# Reading a nanobody interface on an Acinetobacter DUF3828 protein

The surface this nanobody covers is a run of beta strands and a neighbouring helix on a DUF3828 domain-containing protein from Acinetobacter. It mixes exposed backbone, hydrophobic side chains and positive charges.

Target: MKKYLGLFLLLSSTHASAQTMYCVQTSRDLISELYRDYPVQSTKDLAGASRQVLRQYFDSHLVQLLLREQKCAAKVHGQCNLDFNILSNSQDVADDVAIRVLAANEHQAKLKVGEQILNFKMRMENNCMRIQDIEYQEIGRLKQILSRK

Starting nanobody: DVQLVESGGGLVQPGGSLRLSCAYSGSTYSDLPTDWYRQAPGKERELVAGITYDVPAAADSTNYADSVKGRFTISRDSAKNTVYLQMNSLKPEDTAVYYCNAQLWEGNTGRNYWGQGTQVTVSS

In silico complex, binder last:
């Protein structure tokens, strides 16, 4: 008389959680995901997002600078260096603003956002495309702005 | 320092089809705003079709002159840095030299680059 239970292995749990991280291979595709997730007309605050959200789009150095900016803003109960939308460099954006690629390669994506020109500096980090910096037409680079005292 | 190389022109009967190509060389950039123009003998150069990449849509955005809508299709292969103009249902009035134009932005300045042109002749 034989009575054994079958062991039902369950699996795994090794997760699919990494599936929620963007890991695209082109500048164009990362920029498209970013503007879909953070439309320029939206009230969503990308610059104030968590580390987990920021690292989906930005490289580790820029994430570090953005988090430092958040700490500074909290300390002074206001704004530190950022007083504009980093994805548009504008406070007033029309509902139907056009956002078009002017040029792209693995090192940059240049966009026309309405009348503004934004140049995204791009790099691969851990085999995923990430934003290294943003250059704005008249005010310079985001890293420079974030590094002011 | 980008060069545009057009190809695909030729002689075709009315109702026929041709596919023009515009390949960028001398640059690592892709997804440049690109237009096809044409110039018939004795006429001004006119826009035929244009293509840009729409960021929120994650897709190419296209526009056409009224005279070619429904017959011509502009498209892009970004991996090959090539823009195409598929011309169907060709008419004698489509006879022209076809030019591609691409805009390359360096810094905050856009420069227009032109191909040498390719002849399309629609005749019986």
């Amino acid at each position: 008389m034989k009575k054994y239970l079958g062991l039902f292995l369950l699996l795994s749990s090794t997760h699919a959680s990494a599936q929620t991280m963007y890991c695209v291979q082109t500048s164009r595709d990362l920029i498209s995901e970013l503007y879909r997730d953070y439309p320029v007309q939206s009230t969503k605050d990308l610059a104030g997002a968590s580390r987990q959200v920021l690292r989906q789009y930005f490289d580790s150095h820029l994430v570090q600078l953005l988090l430092r900016e958040q700490k500074c803003a909290a300390k002074v109960h206001g704004q530190c260096n950022l007083d504009f939308n980093i994805l548009s460099n504008s406070q007033d954006v029309a509902d139907d603003v056009a956002i078009r690629v002017l040029a792209a390669n693995e090192h940059q994506a240049k966009l026309k956002v309405g009348e503004q020109i934004l140049n995204f500096k791009m790099r691969m980090e851990n085999n995923c495309m990430r934003i290294q910096d943003i250059e704005y037409q008249e005010i310079g680079r985001l890293k420079q702005i974030l590094s002011r005292k | 320092d980008v060069q545009l190389v057009e190809s695909g022109g030729g002689l075709v009967q009315p109702g026929g089809s041709l596919r023009l190509s515009c390949a960028y060389s001398g640059s690592t950039y892709s997804d440049l705003p690109t237009d096809w123009y044409r110039q018939a003998p004795g006429k001004e150069r006119e826009l035929v079709a244009g293509i840009t990449y729409d960021v929120p849509a994650a897709a190419d955005s296209t526009n056409y002159a009224d005279s070619v809508k429904g017959r011509f299709t502009i498209s892009r292969d970004s991996a090959k840095n090539t823009v195409y103009l598929q011309m169907n249902s060709l008419k004698p009035e489509d006879t022209a030299v076809y030019y591609c134009n691409a805009q390359l932005w360096e810094g905050n300045t856009g420069r227009n680059y032109w191909g040498q042109g390719t002849q399309v002749t629609v005749s019986s």

All structures and binding outcomes here are computed predictions, not measurements. Numbering runs sequentially along each chain, with no antibody scheme. Each round mutates the reference, meaning the best design so far.

## CDR1 and the strand around target N105

Q: Binder Y29 rests on target A103, N105 and Q108, hydrogen bonding to Q108. Would Y29G bind better or worse than the reference?

A: Worse, by prediction. Glycine only grazes target A104 and N105, and binder T28 loses its hydrogen bond to N105. Removing the ring probably leaves this patch uncovered.

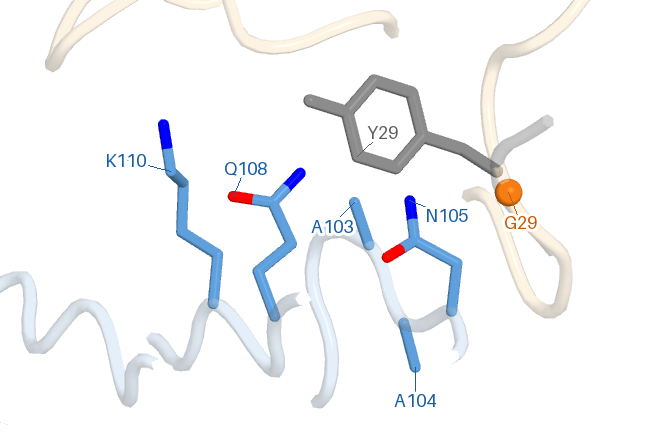
Y29G beside target A103, N105 and Q108, with the old side chain gray, the new one orange and target residues blue. These views use one predicted model apiece and draw its polar contacts as dashes; the discussion ignores those that don't recur across predictions.

Q: Binder T28 hydrogen bonds to target N105. What binding change is predicted for T28N?

A: None. Asparagine merely brushes target A104 and N105, so that hydrogen bond seems dispensable. The reference keeps T28.

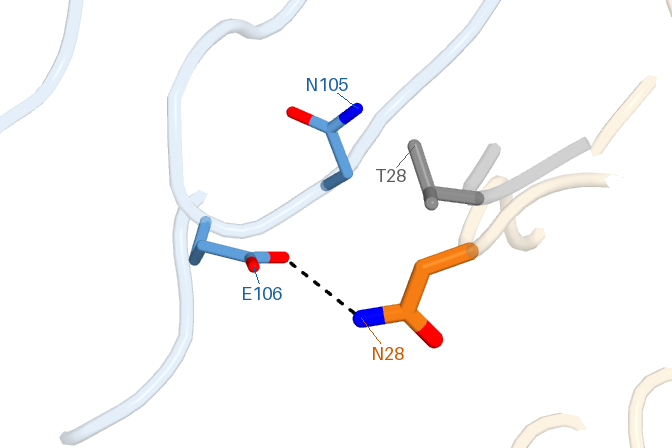
T28N beside target N105 and E106.

## CDR3 and the loops it works alongside

Q: Binder Y29 covers the Q108 patch of the target, while W105 lies on target L102 and I117 with a backbone hydrogen bond to K110. How is binding affected by Y29F/W105Y?

A: Positively, in the prediction, and the pair becomes the reference. F29 gives up the hydrogen bond but extends its packing to target A104 and K110. Y105 keeps the tryptophan's contacts, and binder N108 gains a hydrogen bond to target Q137. Broader ring packing may help, though neither mutation can be credited alone.

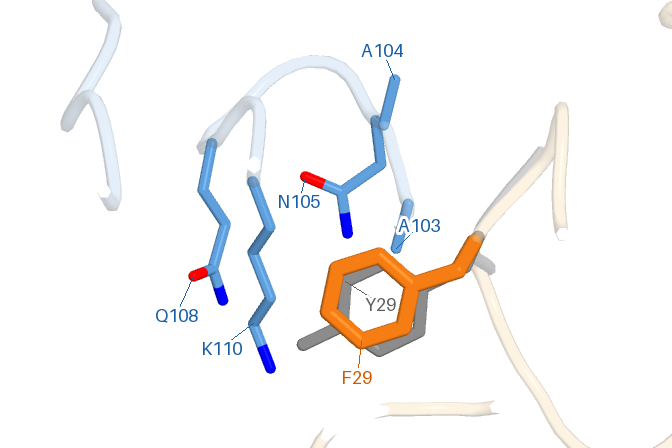
Y29F against target A103, A104, N105, Q108 and K110.

Q: Consider T28D/Y105W, where T28 bonds to target N105 and Y105 contacts target L102, I117 and K110. Does it raise, lower or preserve binding?

A: It lowers predicted binding. D28 keeps the hydrogen bond but sits near target E106, a like charge. W105 still packs, but its backbone bond and F29's contact, both to target K110, disappear. Either repulsion or the bulkier ring could be responsible.

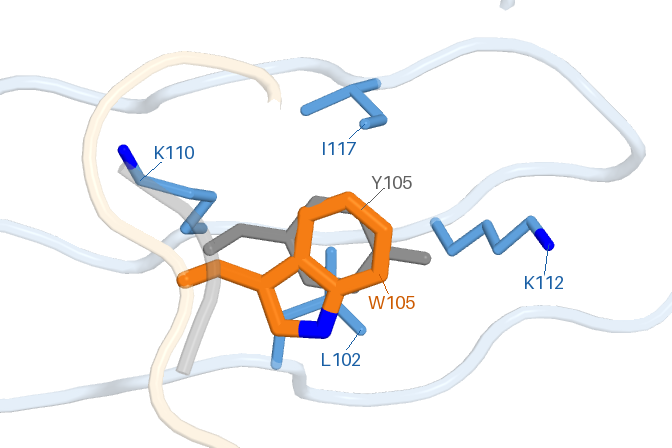
Y105W beside target L102, K110, K112 and I117.

Q: Binder D54 forms a salt bridge with target R100, and Y105 covers target L102 and I117. Is binding lower or higher after D54Y/Y105V?

A: Far lower, as modelled. Y54 lies against target A98, I99 and R100 but cannot pair charges, and V105 retains only its backbone bond. Binder V55 also loses contact with target Y35. Both a salt bridge and hydrophobic cover are gone, so the blame is hard to divide.

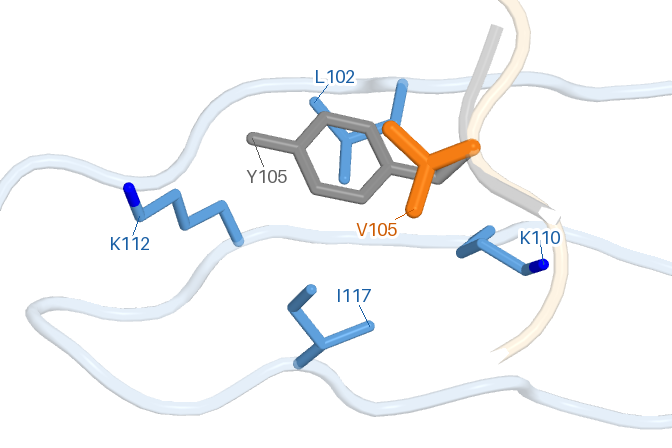
Y105V beside target L102, K110, K112 and I117.

Q: Binder D31 makes a salt bridge with target R28, and G107 just skims target I117. Would ordering D31T/G107F give me a better binder?

A: No, a much worse one is predicted. T31 touches R28 without balancing its charge, and F107 settles against target E135. Binder T28 and S30 lose hydrogen bonds, and a new salt bridge from binder E106 to target K110 apparently cannot compensate.

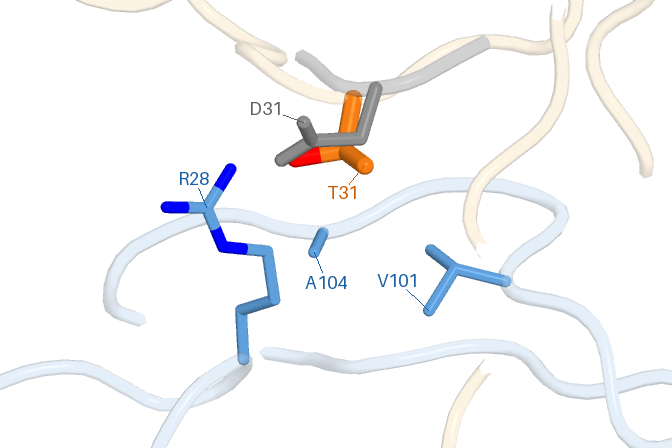
D31T beside target R28, V101 and A104.

## The CDR1 side of the sheet

Q: Binder F29 spreads across target A103, A104, N105, Q108 and K110. Would F29R bind better or worse than the reference?

A: Far worse, by prediction. The complex has no reliable pose, so new contacts cannot be read. Plausibly, a flexible positive side chain is a poor substitute for a flat ring next to target K110.

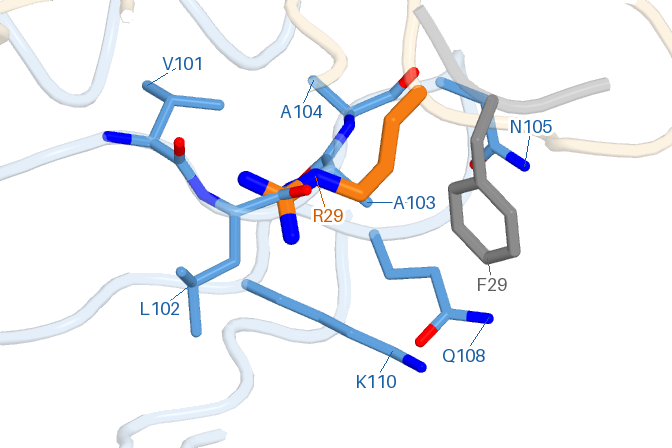
F29R laid onto the earlier design's pose, near target A103, N105, Q108 and K110.

Q: With F29 on that same patch and D31 paired with target R28, what verdict describes the binding consequence of F29I/D31L?

A: Decline, and the predicted drop is large. I29 reaches only target A103. L31 leans on target R28 and V101 without a salt bridge, and binder S78 loses its hydrogen bond to R28. Hydrophobicity alone seems insufficient at one or both positions.

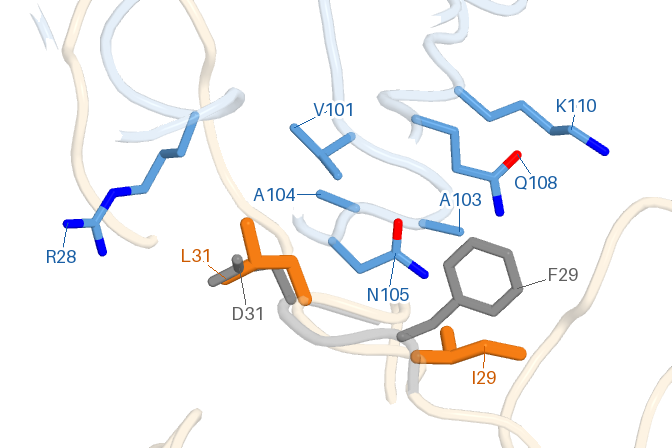
F29I/D31L beside target R28, V101, A103 and Q108.

## CDR2 between helix and strand

Q: Binder V55 nestles among target I31, Y35, I99, R100 and L111, with backbone hydrogen bonds to S32 and I99. Y105 covers target L102 and I117. How is binding affected by V55S/Y105L?

A: Very negatively, the prediction says, and no trustworthy pose emerges. Small, polar serine would probably fill the valine's greasy niche poorly, but the simultaneous loss of the Y105 ring may matter too.

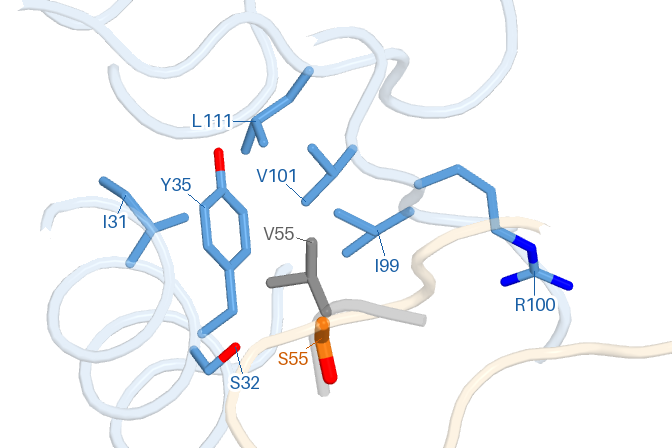
V55S laid onto the earlier design's pose, among target I31, Y35, I99 and L111.

Q: Binder T52 makes only glancing contact with target R100. Does T52V raise, lower or preserve binding?

A: It raises predicted binding, and joins the reference. V52 now packs against R100. Swapping a hydroxyl for a methyl keeps the branched shape and likely suits the nonpolar stem of the arginine.

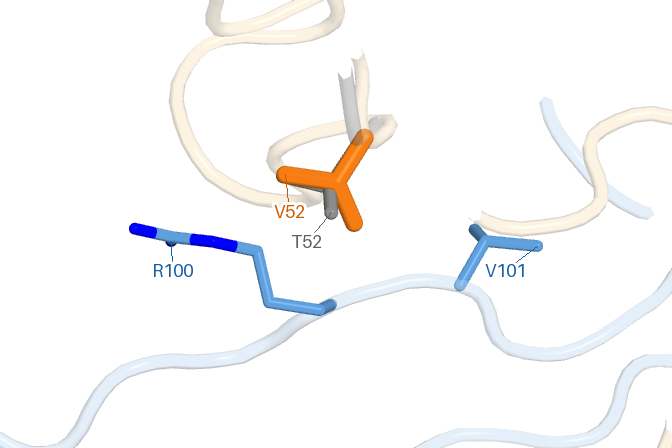
T52V beside target R100 and V101.

Q: Binder D54 pairs with target R100, while A57 has no lasting target contact. Is binding lower or higher after D54G/A57V?

A: Much lower, as computed, with no dependable pose. Glycine removes the negative charge and could loosen the loop, though the valine's share is unknown.

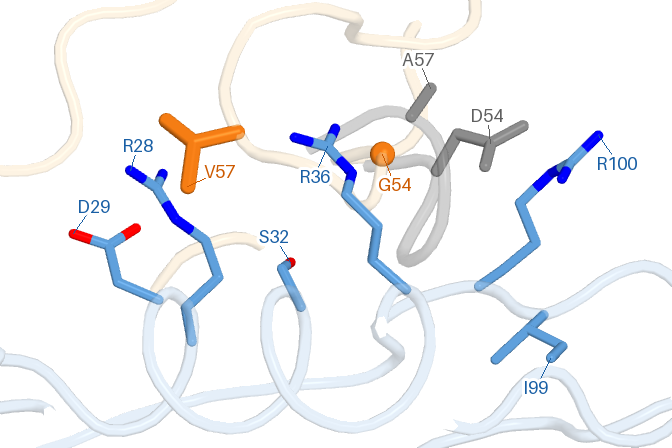
D54G/A57V laid onto the earlier design's pose, near target S32, R36, I99 and R100.

Q: Binder P56 sits on target I99. Would ordering P56I give me a better binder?

A: No, an equivalent one is expected. I56 adds contact with target Y35, while binder V55 loses its packing on target R100. The changes may cancel, and P56 stays.

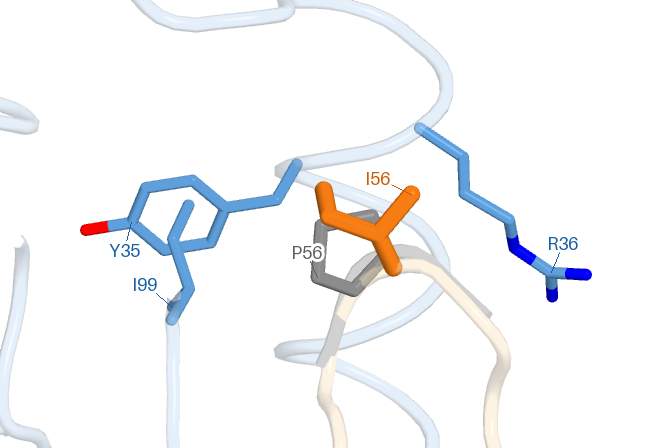
P56I beside target Y35, R36 and I99.

## The CDR3 rim and the strand contacts

Q: Binder N108 rests against target Q137, and binder G110 makes no persistent contact. Would N108A/G110P bind better or worse than the reference?

A: Better, by prediction, and both mutations are carried forward. A108 only brushes target I117 and Q137, and P110 stays clear, so contacts do not explain the gain. Proline might stiffen the loop, but its effect is not isolated.

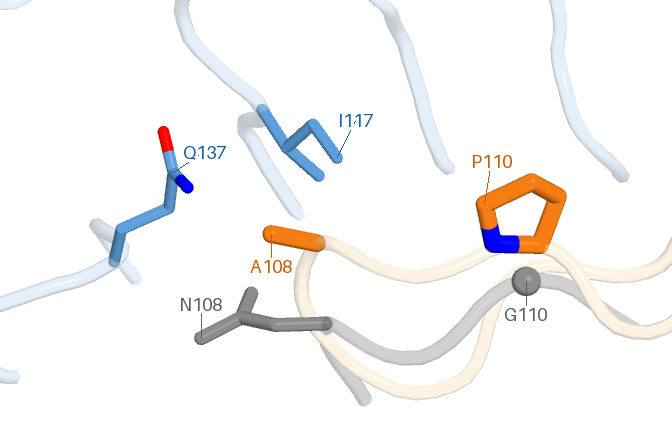
N108A/G110P near target I117 and Q137.

Q: Binder S30 bonds to the backbone of target A104 through both its own backbone and its hydroxyl, and Y105 covers target L102 and I117. What does S30N/Y105E mean for predicted binding?

A: Decline. N30 keeps only the backbone pairing. E105 loses target I117 and forms no salt bridge with the nearby lysines. Either the missing hydroxyl or the missing ring could account for it.

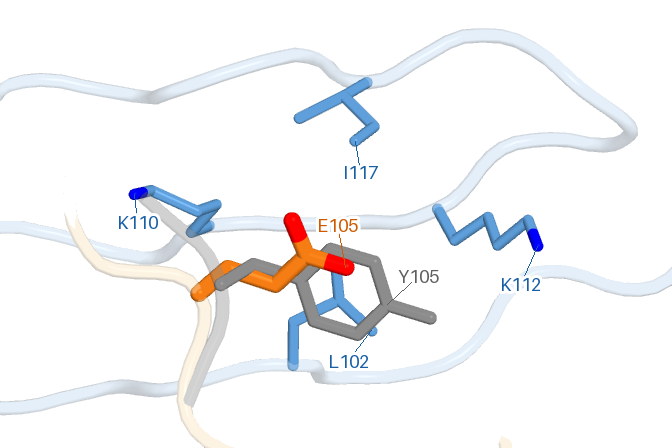
Y105E beside target L102, K110, K112 and I117.

Q: Binder D54 holds its salt bridge to target R100. How is binding affected by D54S?

A: Very negatively, in the model. Serine hardly reaches target I99 or R100. Next door, binder V55 loses its backbone bond to target S32, and P56 shifts from target I99 to Y35. With only one residue changed, this suggests the salt bridge helps seat the CDR2 loop.

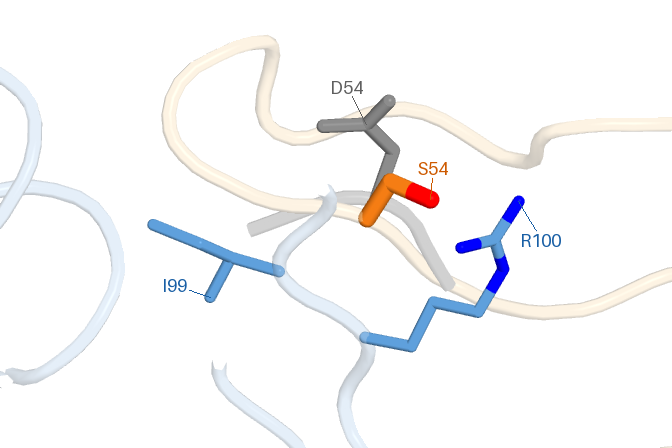
D54S beside target I99 and R100.

## What this target wants

The best design carries Y29F/T52V/W105Y/N108A/G110P. It is predicted to bind far better than the start, with a confidently modelled interface.

Final nanobody: DVQLVESGGGLVQPGGSLRLSCAYSGSTFSDLPTDWYRQAPGKERELVAGIVYDVPAAADSTNYADSVKGRFTISRDSAKNTVYLQMNSLKPEDTAVYYCNAQLYEGATPRNYWGQGTQVTVSS

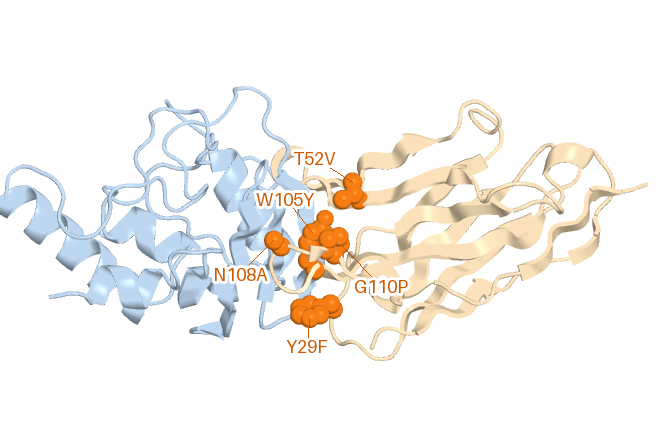
The final complex, with the target pale blue, the binder pale orange and side chains that differ from the start as orange spheres.

The predictions favor an aromatic ring at binder position 29, lying over target A103 and Q108, and aspartate at 54 to meet target R100. Valine at 52 adds packing against that same arginine. Backbone pairing runs from binder S30 to target A104, Y53 to V101 and V55 to I99.

They also favor keeping D31 opposite target R28, hydrophobic V55 between helix and strand, and tyrosine at 105 over target L102 and I117. That evidence is weaker, because those positions change only alongside others, as do A108 and P110. Binder positions 28 and 56 each tolerate a substitution.

The clearest changes to avoid are removing the ring at 29 and the charge at 54. A negative charge at binder 28, close to target E106, also deserves caution.